The target is an acyl carrier protein from Paraburkholderia, a member of the family of small proteins that carry growing acyl chains.

Target sequence: MADASTVFEFIQNMIVEIKDLEPSEIQQETSIDELGLDSLDYVEIQVGVKREFGVALSPALFEKQIRTLGQLCTYIGTAAATQEA

The binder is a nanobody, numbered sequentially along its chain.

Starting sequence: QVQLVESGGGLAKPGGSLRLSCVATGTSFEKFIQGWYRQAPGKDRELVAEIFSSGRTKYADSVKGRFTISRDDAKNAVYLQMSDLKSEDTAVYYCNILVWDLDEYDGGLTLYWGQGTRVTVSS

The predicted pose of the binder on its target:
């Protein structure tokens, strides 16, 4: 099972490089909307997540149920473990 | 297949207005983000405005208060109302859509671009 902490570190590193932010500005409780991601950023994140964890993102992740990075990473870790099992 | 057709570009004077339109055809996918980018000569393509499926909007600081993005879901169209135009707004404007493509194993978000429409602001 992909550990949520491992997923978070991966996502954190991608966002640091995409947005040129400090890692300390990116926490488990950080709101995804507050990161200021545009359509190009979402494509890059999806490519990395799919390649590393085999998980495709869906609209439900970003509309009602998933608001913070911690929540996103838990979803990815759970979805990746389900696909491996 | 998905096609995006921009229109409404052209020549404007400083302080003038233009309205850009972008009509999408060939897609039944759910749209996550629809927007406008621009590219001035010798510069990288930059965000101008985006509208999310939730209705939330995002604008570049340089255009806030002057440009307004809107959409018409029935026409598969997104619009950019440009007011108080300045010479630094001169660029080729590209519309894009980011859609959910979930019809195959490695689906997800797919980004489509239009061909661009030129906007020139000069006295």

The site runs from target D33 through D38 and along the helix bearing S39, Y42, V43, Q46 and K50, then on to P59, F62 and E63. All structures here are modeled, so every effect on binding is a prediction. Substitutions are always in the binder, and each mutant is compared with the parent, the best design so far.

## K58I and L102I

K58 in CDR2 hydrogen-bonds to the backbone of target G36, while L102 in CDR3 has no lasting contact. The double mutant outperforms the starting design in silico and becomes the parent. I58 packs against target D38, and I102 stays clear. The new packing may explain the gain, but neither substitution is tested alone.

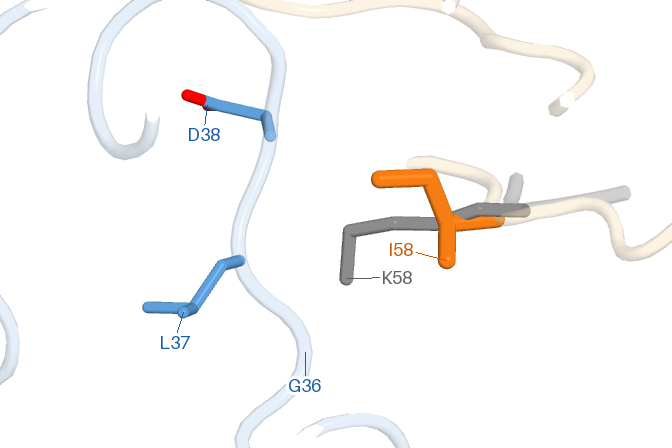
K58I beside target G36, L37 and D38, with the old side chain gray, the new one orange and target residues blue. Each close-up shows one of several predicted models, with close polar atoms joined by dashes; the discussion ignores those that don't recur across predictions.

## Y105S

Y105 in CDR3 makes no stable contact with the target. Serine here is predicted to be harmless but no better, so the parent stays. It makes no contact either, suggesting that the ring is dispensable.

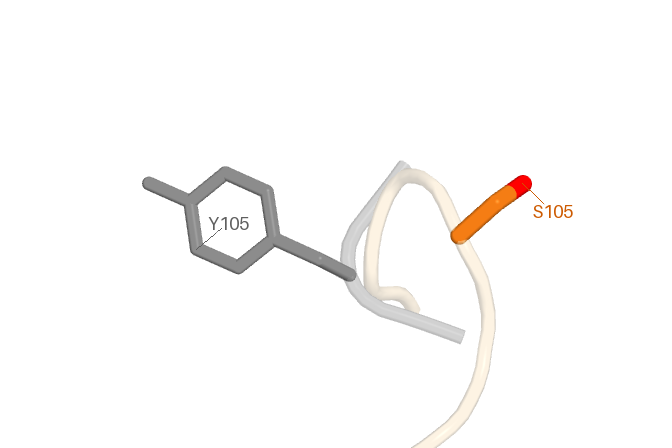
Y105S, with the old binder overlaid on the new pose and no target residue nearby.

## E50D

E50 in CDR2 hydrogen-bonds to the side chain and backbone of target S39, close to the like charge of target D38. The mutant underperforms in silico. Aspartate keeps only the backbone bond and packs against D38, so it is probably too short to reach the serine hydroxyl while still suffering the repulsion.

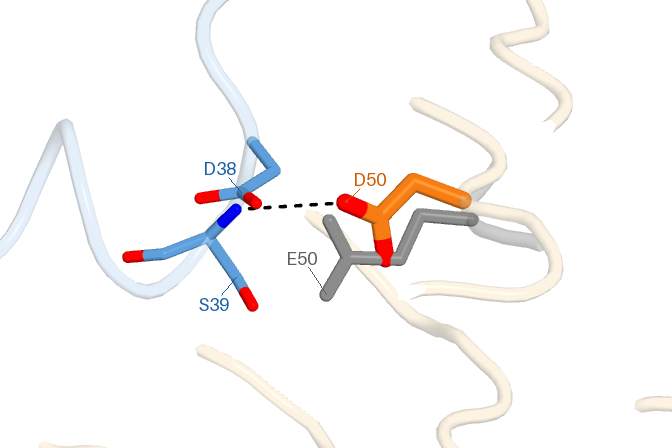
E50D with target D38 and S39.

## G107K

G107 in CDR3 only grazes target Q46 and K50. The substitution is predicted to be helpful and is carried forward. Lysine merely brushes target Q46 and A56, and binder W100 loses its packing against target L57, so the contacts do not explain the gain.

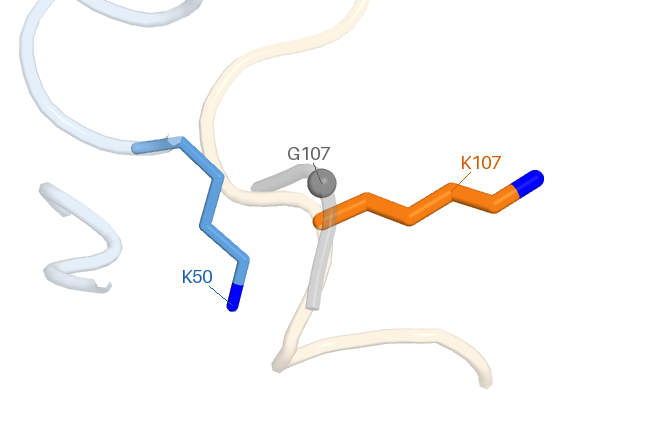
G107K near target K50.

## I58Y

I58 rests against target D38. Tyrosine is predicted to be very harmful. No reliable pose emerges, perhaps because the ring is too bulky to fit beside this target loop.

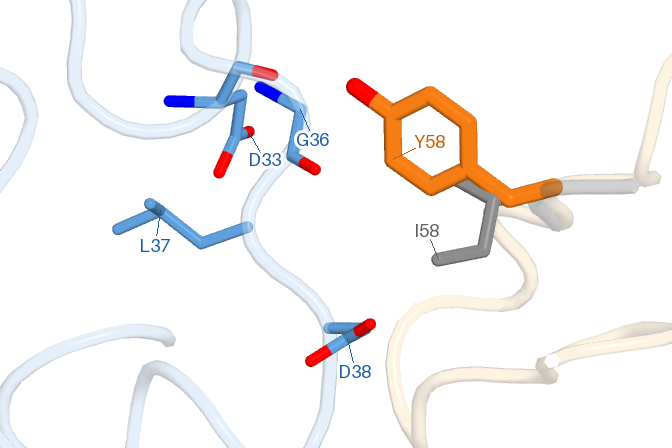
I58Y overlaid on the earlier pose, with target D33, G36, L37 and D38.

## R56F

R56 in CDR2 forms a salt bridge with target D33, packs against it and hydrogen-bonds to its backbone. In silico, the mutant underperforms by a wide margin. The binder adopts a different pose, with F56 against target F10, N13, M14 and E17. Losing the charge pair probably removes an anchor.

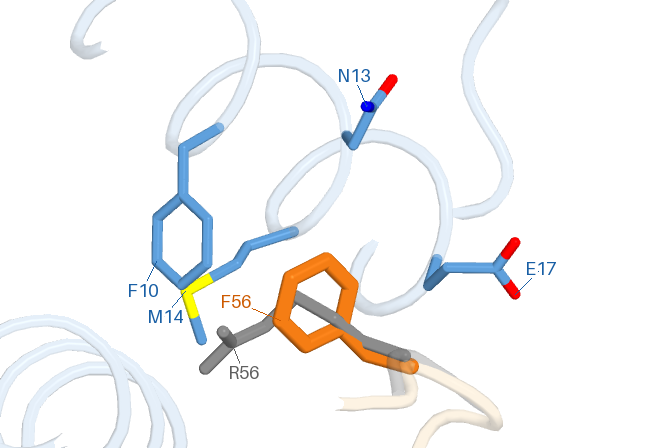
R56F with target F10, N13, M14 and E17, the old binder overlaid on the new pose.

## L109I

L109 in CDR3 lies against target Q46 and P59, and its backbone hydrogen-bonds to Q46. The swap is predicted to be strongly harmful. Isoleucine packs against target V43, Q46 and P59, but the backbone bond disappears, as does the one from binder D106 to target K50. Branching next to the backbone may distort the loop.

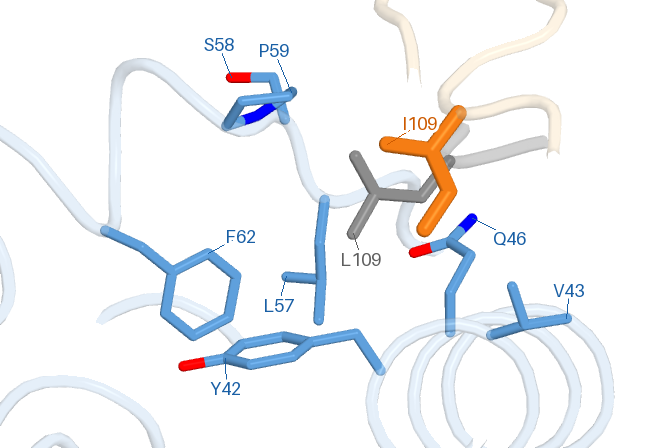
L109I among target V43, Q46, P59 and neighboring residues.

## F32L

F32 in CDR1 sits against target Y42, P59 and F62. This mutant underperforms the parent in silico. Leucine keeps Y42 and F62 but misses P59, and binder S53 loses its hydrogen bond to target E63. An aromatic ring likely covers this patch of rings more fully.

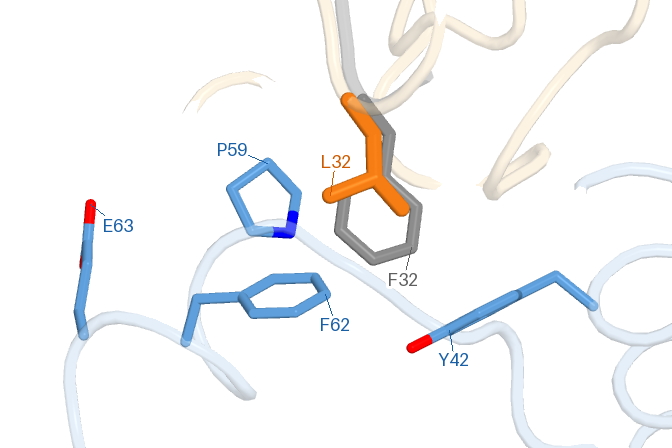
F32L with target Y42, P59, F62 and E63.

## R56K and D106Y

R56 pairs with target D33, and the backbone of D106 in CDR3 hydrogen-bonds to target K50. Together the substitutions are predicted to be harmless, without a gain, and are not kept. K56 preserves the salt bridge, suggesting that charge is what counts there. Y106 hardly reaches the target, but the backbone of binder K107 takes over the bond to K50.

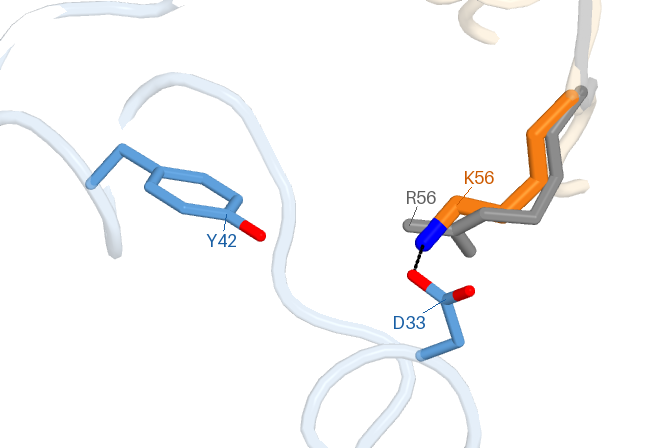
R56K with target D33 and Y42.

## F32V and L109F

F32 contacts target Y42, P59 and F62, while L109 contacts target Q46 and P59. The combination is predicted to be harmful. V32 has no lasting contact, whereas F109 keeps the backbone bond to Q46 and spreads onto Y42 and F62. The ring at 109 may not make up for the one lost at 32, though the two effects cannot be separated.

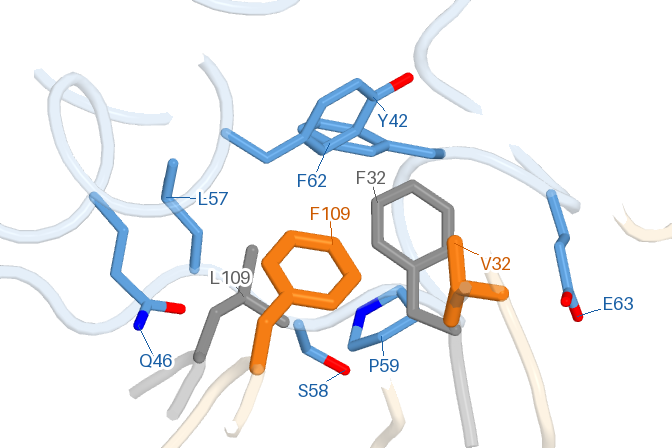
F32V and L109F with target residues including Y42, Q46, P59 and F62.

## L98E

L98 in CDR3 packs against target S39, Y42 and V43. With glutamate, the design underperforms severely in silico. E98 keeps S39 and V43 but loses Y42, and binder L109 loses its bond to target Q46. Burying a charge against this largely nonpolar surface is probably costly.

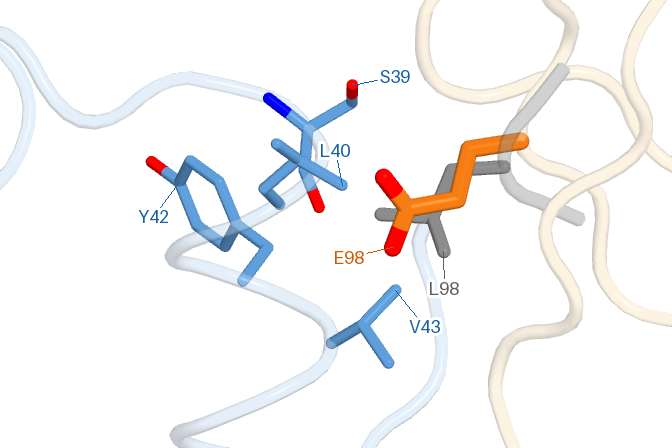
L98E with target S39, L40, Y42 and V43.

## Y105M

In the current parent, Y105 just brushes target A56. The mutant outperforms it in silico and takes its place. Methionine touches A56 just as lightly, but binder L109 gains a backbone-to-backbone hydrogen bond with target L57. Since serine made no difference, the benefit may come from how methionine seats the loop, beyond simply removing the ring.

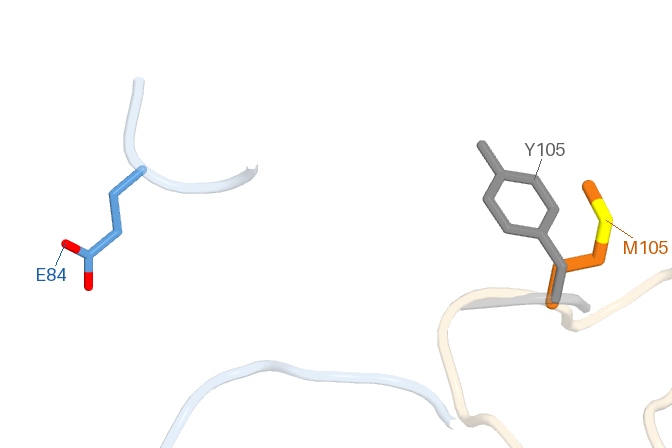
Y105M near target E84.

## L98I and L109W

L98 contacts target S39, Y42 and V43, while L109 packs against target Q46, S58 and P59 and bonds through its backbone to Q46 and L57. The pair is predicted to be very harmful. I98 misses Y42, and W109 covers more of the target but drops the L57 bond. Either could be responsible, with shape apparently counting for more than coverage.

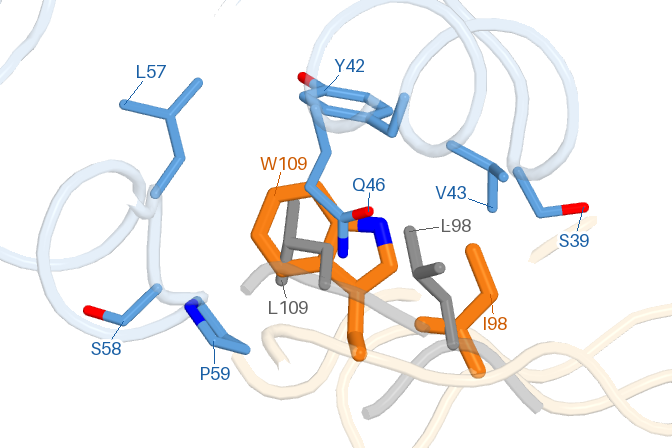
L98I and L109W with target residues including Y42, V43, Q46 and L57.

## I33A

I33 in CDR1 packs against target S39 and Y42. In silico, the alanine mutant underperforms. It scarcely reaches S39, and binder F32 loses contact with target P59. The smaller side chain probably leaves a gap against the helix.

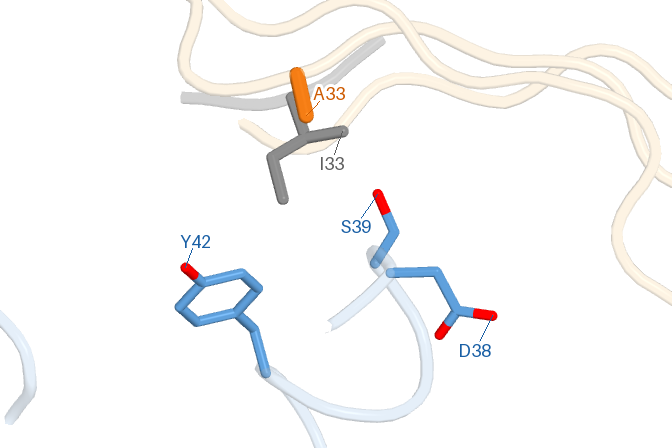
I33A with target D38, S39 and Y42.

## N96S and E104P

In CDR3, N96 hydrogen-bonds to target S39, and E104 has no stable contact. These substitutions are jointly predicted to be harmful. Neither new residue holds a contact, and binder Y37 loses its hydrogen bond to target D38. The missing polar bonds are a plausible cause, although proline could also alter the loop.

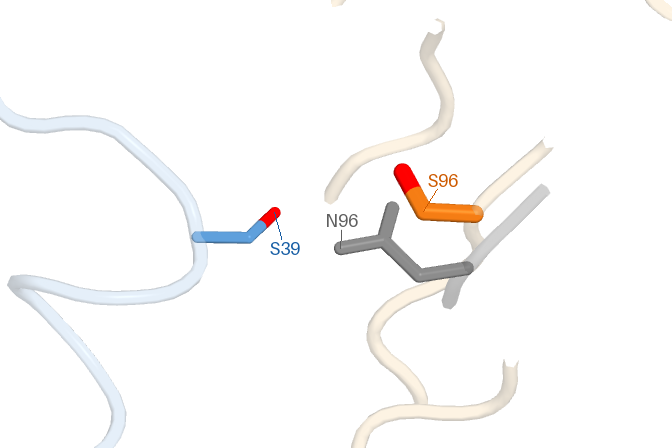
N96S beside target S39 in the double mutant.

## N96S

Here N96, the hydrogen-bond partner of target S39, is replaced on its own. The single mutant underperforms in silico, so the loss does not require the proline. Serine seems too short to reach S39, and binder Y37 loses its bonds to both target D38 and S39. New contacts between CDR3 and target K50 do not compensate.

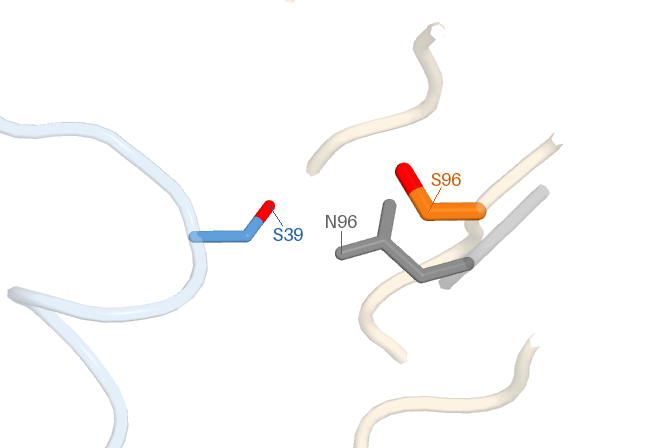
N96S beside target S39 in the single mutant.

## E104P and D106S

E104 lies away from the target, while the backbone of D106 bonds to target K50. The predicted effect is harmful. Neither new residue makes a stable contact, and binder L109 loses its bond to target L57. The loop may shift, with no neighbor taking over the K50 bond this time, but neither substitution is isolated.

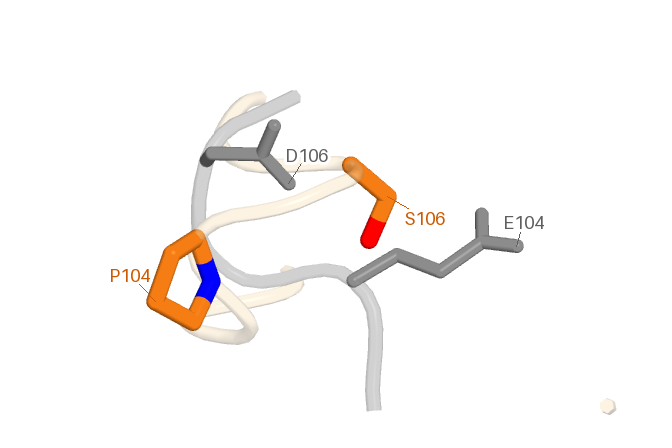
E104P and D106S, with the old binder overlaid on the new pose and no target residue nearby.

## T110V

T110 in CDR3 has no lasting target contact. Valine is predicted to be harmless, with no advantage over the parent, and is not kept. It makes no contact either. The bond from binder L109 to target L57 disappears, so that bond alone seems not to decide the outcome.

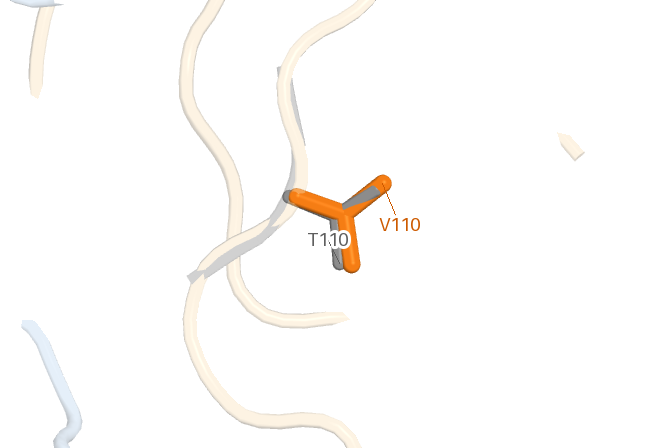
T110V, with no target residue close enough to draw.

## L98K

L98 lies against target S39, Y42 and V43. The lysine mutant underperforms drastically in silico. It yields no trustworthy pose, which together with the glutamate result suggests that this spot tolerates neither charge.

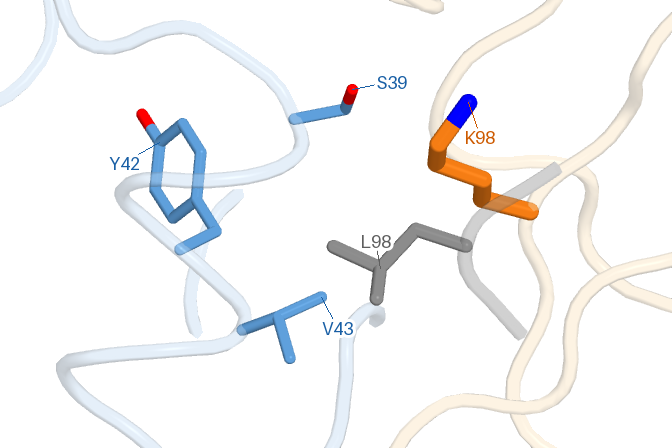
L98K with target S39, Y42 and V43.

## Overall design and site preferences

The best design carries K58I, L102I, Y105M and G107K. It far outperforms the starting design in silico, with moderate confidence in its modeled interface.

Final sequence: QVQLVESGGGLAKPGGSLRLSCVATGTSFEKFIQGWYRQAPGKDRELVAEIFSSGRTIYADSVKGRFTISRDDAKNAVYLQMSDLKSEDTAVYYCNILVWDIDEMDKGLTLYWGQGTRVTVSS

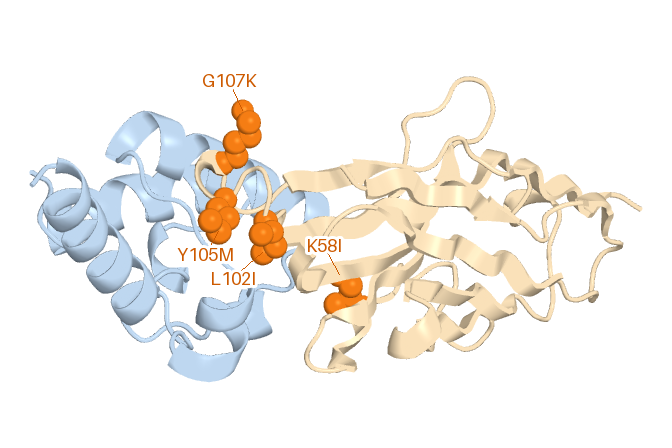
The final complex, with the target pale blue, the binder pale orange and side chains that differ from the start as orange spheres.

The predictions favor a nonpolar core fitted closely to the target. Binder F32 supplies a ring for target Y42, P59 and F62, while binder I33 and L98 cover target S39 and Y42. Leucine is favored at binder 109, where the backbone bonds to target Q46. Around this core, target S39 wants polar partners long enough to reach it, such as binder E50 and N96. Target D33 wants a positive charge at binder 56, and isoleucine at binder 58 suits target D38.

The predictions argue against charge at binder 98, isoleucine at 109, tyrosine at 58, phenylalanine at 56 and smaller side chains at 32, 33, 50 or 96. Binder positions 105 and 107, at the edge of the interface, offer more room for change and favor methionine and lysine, respectively, despite making little direct contact.